Biochemist: This site on a DUF177 domain-containing protein from unclassified Bacillota mixes greasy side chains with exposed backbone and charges of both signs. How does a binder cover the nonpolar parts while satisfying the polar ones?

The target is: MRINVEALREEKGATMALNMVEEFPPVDLTRSELVFVEPVRFAGQASNTGHRIVVTGEAYGRARATCDRCLSEFEMPLEAMILETYYRSDEAPNLPDEDEREYGENDMIDIAPAIEQAFILLLPIRIVCDEACRGLCARCGHNLNEGECSCLPDEEWGLLQRAKIIRET

The starting 68-residue minibinder is: SKEKIKAIEERLDLLQKKNNSFTKSFKEEMNGKKKSLKTRRRIFKKHRKQMKALYKENKKLEKEVDKI

Folding the sequences together gives this model.
């Protein structure tokens, strides 16, 4: 998702409106992936602050994810606020701030990495299809949201124990 | 062992509560009065540090589960 900032760089204090739509590749997670079911949309602006280009706005996505409890696929909306500060490689400070990003001398800023990071950071620790998800039976792998199984109910297993056992069988 | 997995699950529940709290706090800070670029950048920087720390801890716990 690349922005040509050549003209923006010529005038301190200038801004340019951004309204971009682009297909994103799957985002790899440790035990799963997010697959976008529609193009990612970004709406915002880029601003010349003199020594930096600042990109602000909101990114919108919709992705298919795998439930960590029952392993069913479901769709989840993604909405992330974006605020990124860019410097050109030939204008790099000696010690860049950790929230600053570099772009090349071709005056093209790719904001896709920042949007991907923003989507990853907004994810819950456990991705679940529903807060009431019952998950899978640890013994037989039955989806307990679809009904009861014949396994013994007295053996209490944690969410992580159930998911680990099922995934490894 | 069962005891190790239970301890890891308790740590993940704590991380989930922190995640929810940090996300709520960030949204409240950003929805307030009009803010300067400097202030918004500071809020984002703080939030990113918080969320990156949770992400790293979650990855560490997932690796600990894989060893069991």
């Amino acid at each position: 998702m690349r922005i040509n900032v050549e003209a923006l760089r010529e005038e301190k204090g200038a801004t340019m409106a951004l309204n971009m739509v682009e297909e994103f590749p799957p985002v790899d997670l440790t035990r799963s992936e997010l697959v976008f079911v529609e193009p990612v949309r970004f709406a915002g602006q880029a601003s010349n602050t003199g020594h930096r280009i600042v990109v602000t706005g909101e990114a919108y996505g919709r992705a298919r994810a795998t439930c960590d409890r029952c392993l069913s696929e479901f769709e989840m909306p993604l909405e992330a606020m974006i605020l990124e500060t860019y410097y050109r490689s030939d204008e790099a400070p000696n010690l860049p701030d950790e929230d600053e990003r570099e772009y090349g001398e071709n005056d093209m800023i790719d904001i896709a990495p920042a949007i991907e990071q923003a989507f990853i950071l907004l994810l819950p620790i456990r991705i679940v299809c529903d807060e009431a998800c019952r998950g899978l039976c640890a013994r037989c792998g039955h989806n307990l949201n679809e009904g009861e199984c014949s396994c013994l109910p007295d053996e209490e297993w944690g969410l992580l124990q159930r998911a680990k056992i099922i995934r490894e069988t | 062992s069962k005891e190790k997995i239970k301890a890891i699950e308790e740590r993940l529940d704590l991380l989930q509560k922190k995640n929810n709290s940090f996300t709520k706090s960030f949204k409240e800070e950003m929805n307030g009065k009009k803010k300067s670029l400097k202030t918004r950048r500071r809020i984002f920087k703080k939030h990113r540090k918080q969320m990156k720390a949770l992400y790293k801890e979650n990855k560490k716990l997932e690796k600990e589960v894989d060893k069991i």

Structural biologist: It lays two helices against the site. All structures and effects on binding here are computed, with no experiment behind them. Each candidate carries mutations in the binder and is compared with the reference, the best design so far.

Biochemist: What comes of E to F at position 9, F to L at 44 and V to L at 65?

Structural biologist: E9 hydrogen-bonds to the target backbone at L159–Q161, F44 covers target M81–L83, and V65 meets target L160 and K164. The combination is expected to reduce affinity greatly. F9 and L65 move toward target I166, L44 hardly makes contact, and binder Q16 loses its backbone bonds. The shifted pose may be responsible.

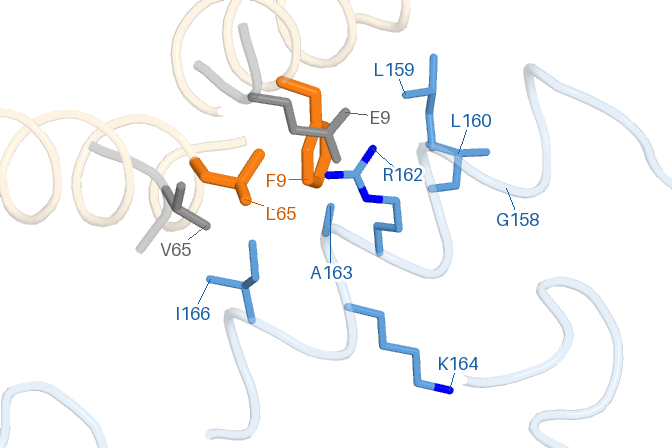
E to F at position 9 and V to L at 65 near target L160 and I166, with old side chains gray, new ones orange and target residues blue. In every panel, a dashed line is a polar contact in that particular model; the text follows the consensus of the predictions, so the two can differ.

Biochemist: And R to A at position 40 with R to I at 41?

Structural biologist: R40 only grazes the target, while R41 contacts target L83 and T85 and pairs with D97, D99 and E100. This is expected to reduce affinity. The binder shifts, and I41 keeps only L83, so leaving that acidic patch without R41 is a likely cost.

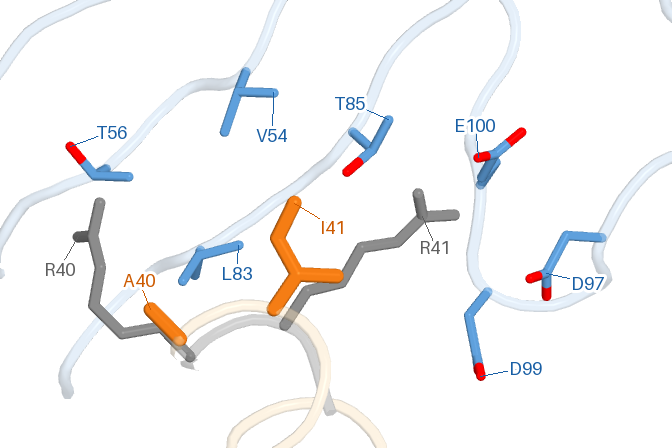
R to A at position 40 and R to I at 41, with target L83, D97, D99 and E100.

Biochemist: What about K to P at position 2 and M to R at 30?

Structural biologist: K2 brushes target Q161, and M30 rests on target M81. Predicted affinity hardly changes. P2 has no lasting contact, and R30 still meets M81, perhaps through its nonpolar stem.

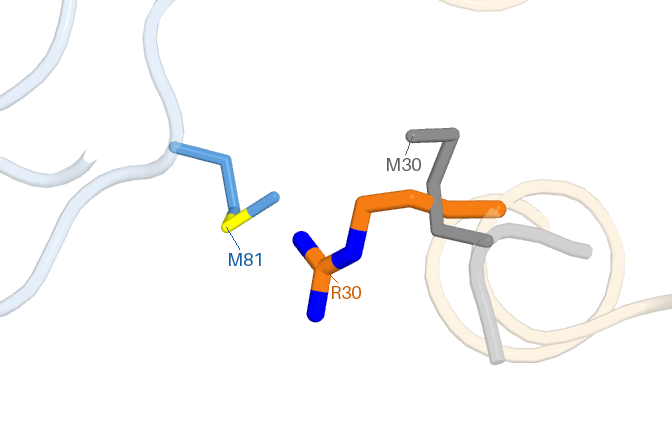
M to R at position 30, beside target M81.

Biochemist: Take E to Q at position 9, K to Y at 52 and E to Y at 62.

Structural biologist: E9 bonds to the backbone around target L160, K52 lies on target L121, and E62 skims target T30 and R31. Little change in affinity is expected. Y62 settles on T30 and R31, Y52 loosens and Q9 disengages, suggesting that E9's bonds are dispensable or compensated.

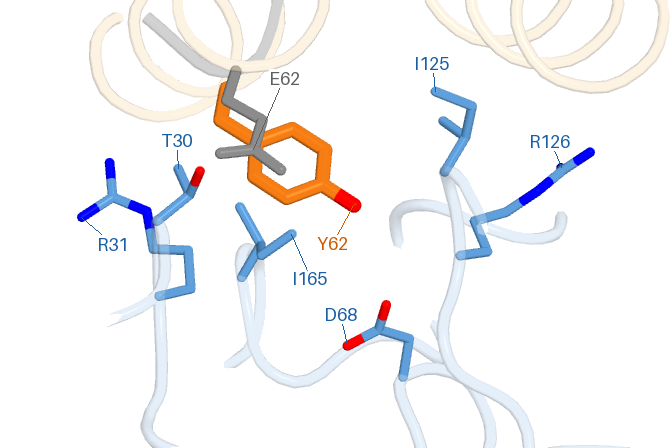
E to Y at position 62, near target T30 and R31.

Biochemist: How about E to W at position 9, Q to L at 16 and N to F at 19?

Structural biologist: All three bond to target backbone: E9 around L160, Q16 at I125 and R126, N19 at L123. Replacing them is expected to reduce affinity sharply. W9 reaches target R162 and I166, while L16 and F19 lie along target L122–I125 without hydrogen bonds. Nonpolar contact probably substitutes poorly there.

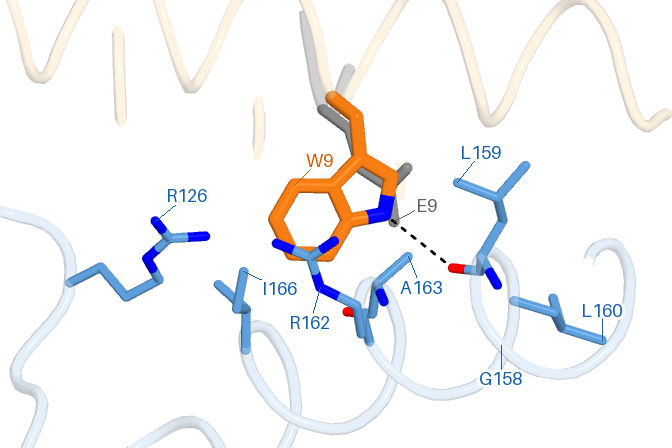
E to W at position 9, with target L160, R162 and I166.

Biochemist: And K to R at position 2, N to Q at 19 and F to Y at 44?

Structural biologist: K2 skims target Q161, N19 bonds to target L123, and F44 covers target M81–L83. This candidate is expected to enhance affinity and becomes the reference. R2 pairs with target E156, Y44 hydrogen-bonds to target E84, and the longer Q19 reaches the backbone of both target L123 and I125. Any of these could contribute.

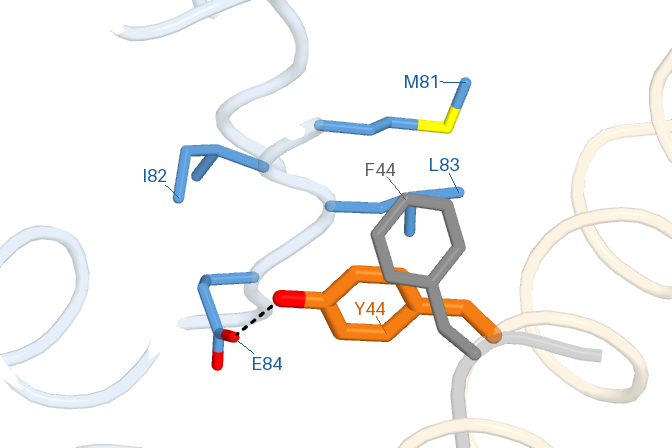
F to Y at position 44, along target M81–E84.

Biochemist: What follows from I to L at position 5, R to K at 48 and K to R at 52?

Structural biologist: I5 now has no steady partner, R48 engages target E84, Q117 and L121, and K52 also meets L121. Affinity is expected to stay similar. K48 keeps the E84 salt bridge and R52 adds one to target D99, so conserving charge seems sufficient here.

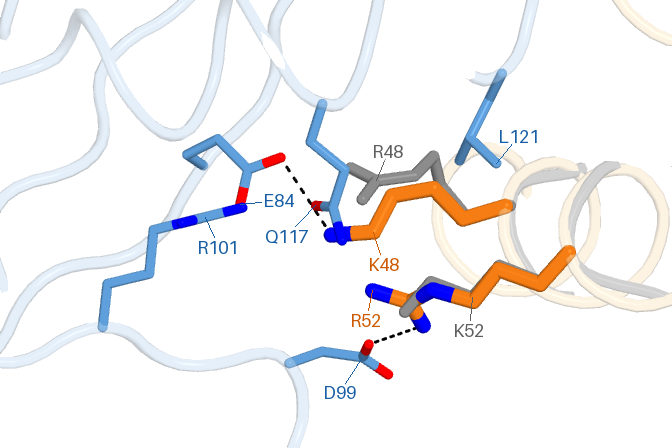
R to K at position 48 and K to R at 52, with target E84, D99 and L121.

Biochemist: Consider R to M at position 40 and M to D at 51.

Structural biologist: R40 leans on target L83, and M51 on target L121. The pair is expected to reduce affinity. The binder docks differently, with M40 on target A118, L121 and L122 and D51 pairing with target R126. A carboxylate may be unwelcome on the leucine surface.

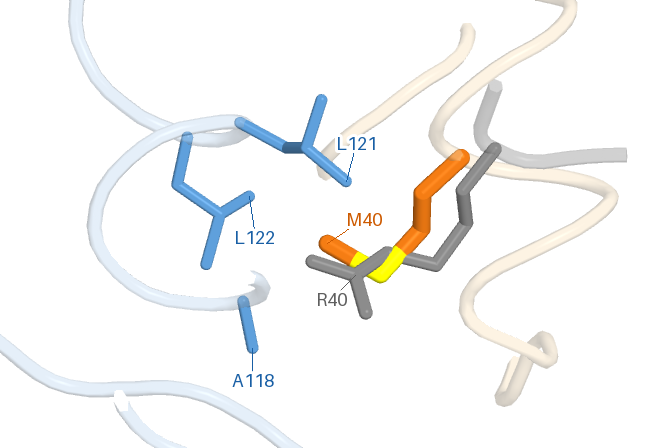
R to M at position 40 near target A118, L121 and L122, with the old binder overlaid on the new pose.

Biochemist: And R to K at position 2 with I to L at 68?

Structural biologist: R2 pairs with target E156, while I68 has no stable contact. No real change in affinity is predicted. Neither new residue engages the target, so that salt bridge probably matters little.

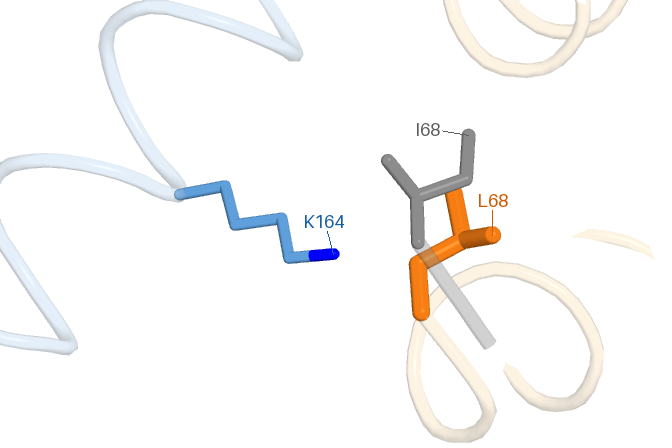
I to L at position 68, with target K164.

Biochemist: What about E to D at position 9 and M to L at 51?

Structural biologist: E9 now pairs with target R126, and M51 touches target L121. Together the mutations are expected to enhance affinity, and both carry into the new reference. D9 keeps the salt bridge, while L51 spans target L121 and L122. Branched leucine may fit better, though its effect is not isolated.

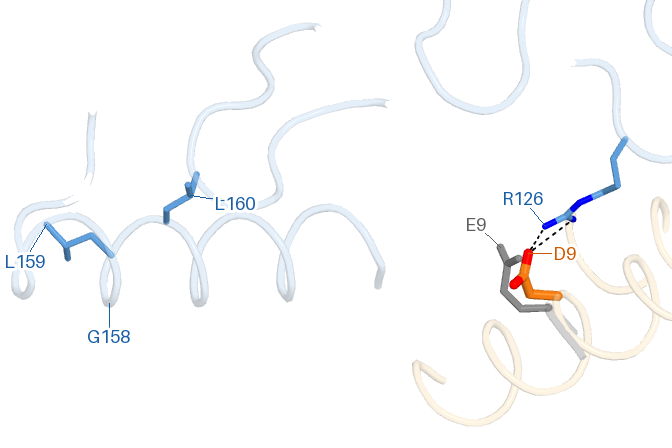
E to D at position 9, with target R126 and G158–L160.

Biochemist: How do T to V at position 23 and R to N at 48 fare?

Structural biologist: T23 grazes target L122, while R48 bonds to target M81's backbone and touches A118. Predicted affinity holds about level. V23 stays marginal and N48 merely brushes target E84, suggesting that R48's contacts are optional.

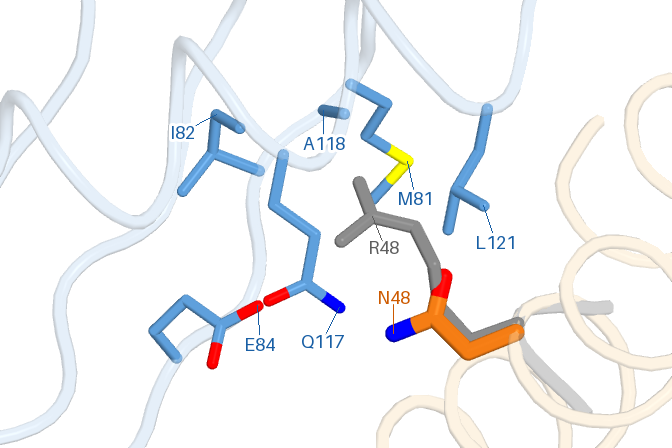
R to N at position 48, with target M81, E84 and A118.

Biochemist: Take L to M at position 37, L to Q at 51 and I to V at 68.

Structural biologist: L37 sits on target V54, L51 covers target L121 and L122, and I68 is free. Affinity is expected to be much the same. M37 loosens and Q51 retains L121, so position 51 apparently tolerates a neutral polar group.

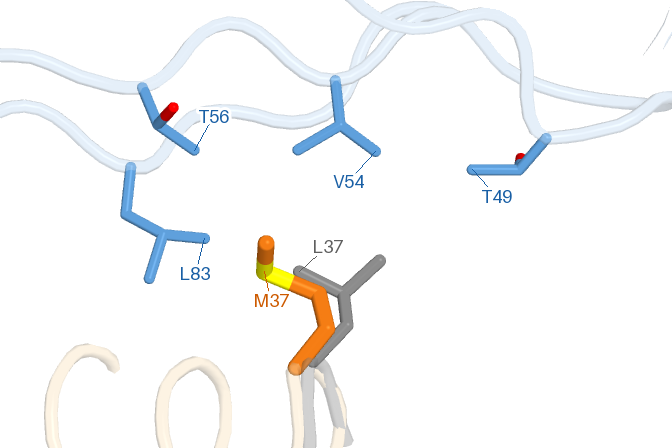
L to M at position 37, near target V54, T56 and L83.

Biochemist: And D to E at position 13, L to M at 51 and K to G at 59?

Structural biologist: D13 pairs with target R126, L51 spans the two target leucines, and K59 skims target T30. This set is expected to reduce affinity. E13 loses the salt bridge and M51 loses target L122. Q51 lacks that contact too without evident cost, so glycine destabilizing the helix is another possible cause.

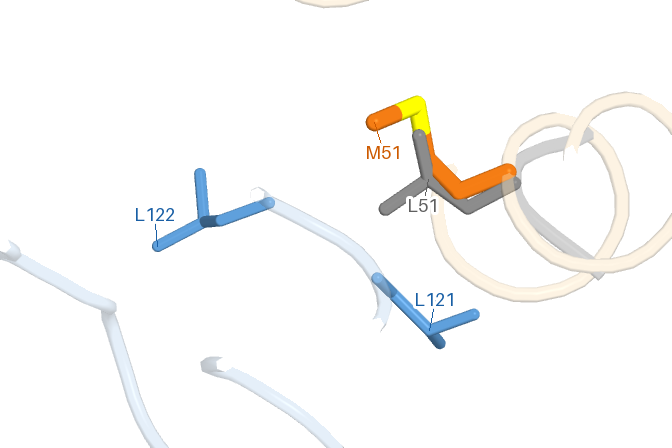
L to M at position 51, beside target L121 and L122.

Biochemist: What of I to F at position 5, L to E at 12 and D to S at 13?

Structural biologist: I5 is unengaged, L12 lies against target I125 and R126, and D13 pairs with R126. The prediction is essentially unchanged affinity. S13 gives up the salt bridge but E12 forms one, which may compensate.

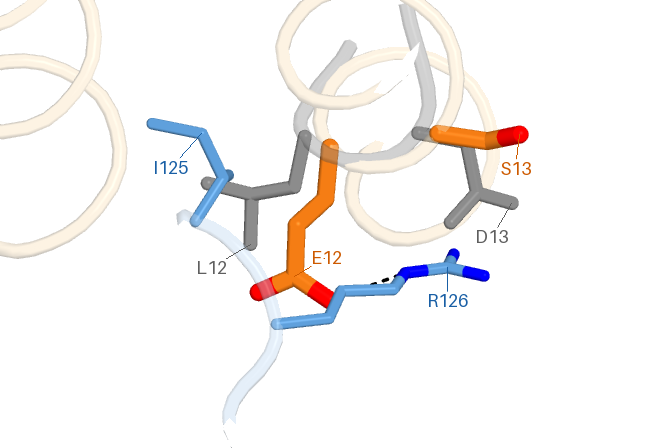
L to E at position 12 and D to S at 13, with target I125 and R126.

Biochemist: Consider Q to L at position 16 and R to T at 48.

Structural biologist: Both bond to target backbone, Q16 at I125 and R126, R48 at M81. These mutations are expected to reduce affinity. L16 keeps only nonpolar contact with I125, and T48 scarcely reaches the target. Since N48 is tolerated, losing Q16's amide is the likelier cause.

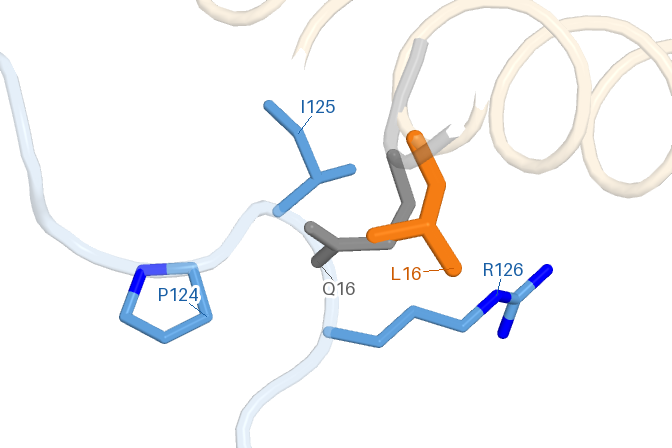
Q to L at position 16, along target P124–R126.

Biochemist: How about D to E at position 13 and Y to F at 44?

Structural biologist: D13 pairs with target R126, and Y44 lies on target I82–E84, hydrogen-bonding to E84. Expected affinity barely moves. E13 keeps the bridge this time and F44 covers target M81–L83, so the ring probably matters more than its hydroxyl.

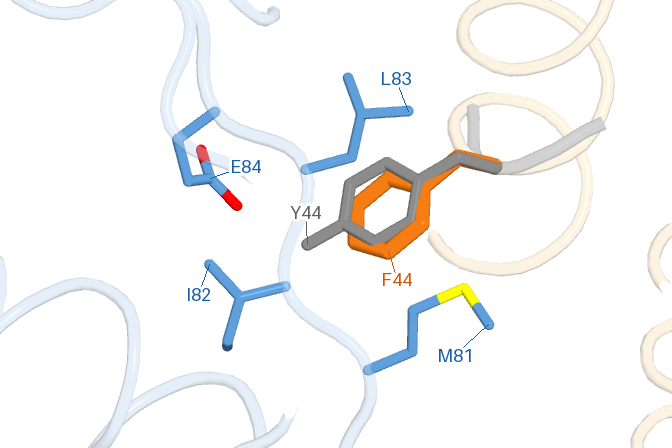
Y to F at position 44, along target M81–E84.

Biochemist: And L to I at position 12 with K to L at 59?

Structural biologist: L12 contacts target I125 and R126, while K59 grazes target T30. Comparable affinity is predicted. I12 keeps only R126 and L59 rests on T30, possibly an even trade.

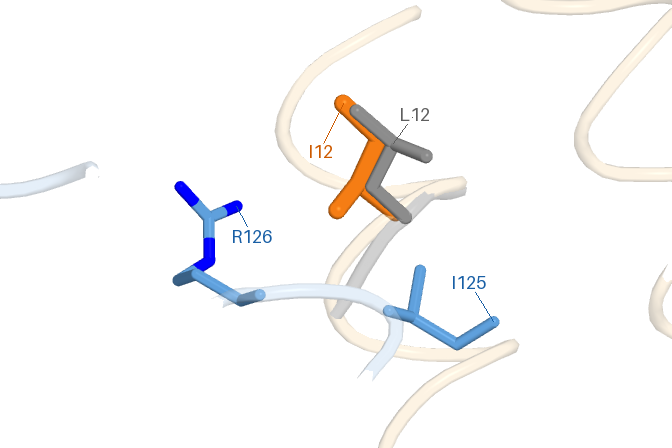
L to I at position 12, beside target I125 and R126.

Biochemist: What comes of L to I at position 12, L to Y at 15 and L to D at 51?

Structural biologist: L12 and L15 both touch target I125, and L51 covers target L121 and L122. This is expected to reduce affinity substantially. The binder shifts, with I12 on target R126, Y15 still on I125 and D51 on L121 alone. Charge against leucine is again suspect, though tyrosine's bulk may contribute.

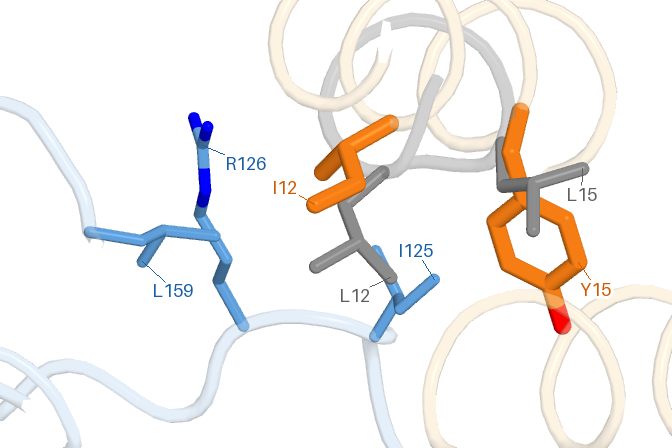
L to I at position 12 and L to Y at 15, with target I125, R126 and L159.

Biochemist: And Q to M at position 16, R to H at 41 and L to M at 51?

Structural biologist: Q16 bonds to target I125 and R126, R41 engages target L83, T85 and E100, and L51 covers the target leucines. The trio is expected to reduce affinity greatly. M16 stays in contact without backbone bonds, H41 lacks the E100 salt bridge, and M51 misses target L122. The losses plausibly add up.

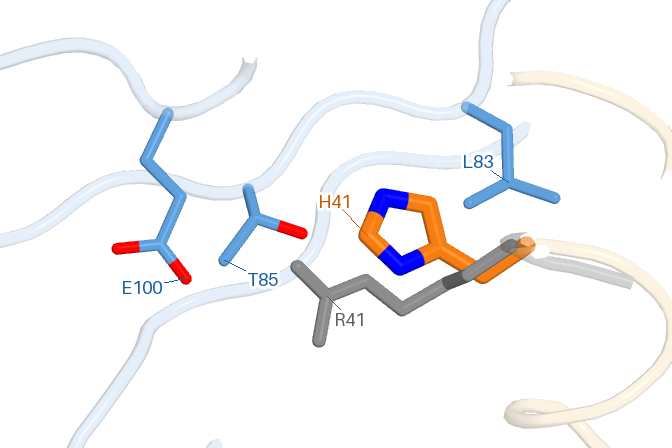
R to H at position 41, with target L83, T85 and E100.

Biochemist: Which design comes out best overall?

Structural biologist: The one with K to R at position 2, E to D at 9, N to Q at 19, F to Y at 44 and M to L at 51. Together they are expected to enhance affinity greatly over the start.

Its sequence is: SREKIKAIDERLDLLQKKQNSFTKSFKEEMNGKKKSLKTRRRIYKKHRKQLKALYKENKKLEKEVDKI

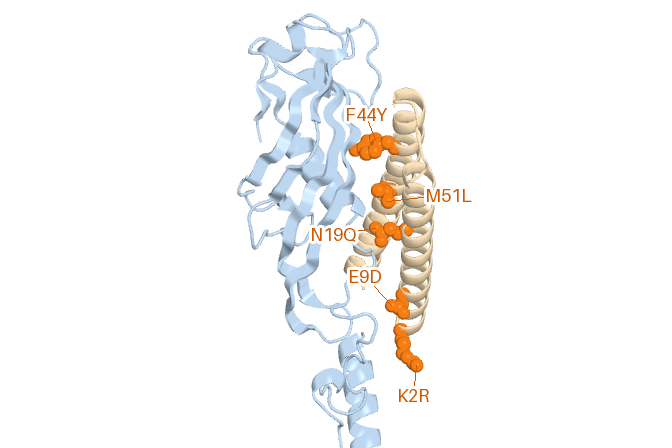
The final complex, with the target pale blue, the binder pale orange and side chains that differ from the start as orange spheres.

Biochemist: So what does this target want from a binder?

Structural biologist: Mutations come in groups, so individual roles are inferred. On the first helix, the predictions favor glutamines at 16 and 19 to hydrogen-bond with the backbone of target L123–R126, with nearby acidic residues facing R126. On the second, they favor arginine at 41 toward the target's acidic loop, an aromatic ring at 44 over the strand around target L83, and leucine at 51 on target L121 and L122, though glutamine is tolerated.

Binder positions 2, 5, 48 and 68 look permissive. The predictions disfavor aspartate at 51, nonpolar replacements at 16 and loss of R41, and more tentatively large aromatics at 9 and glycine at 59.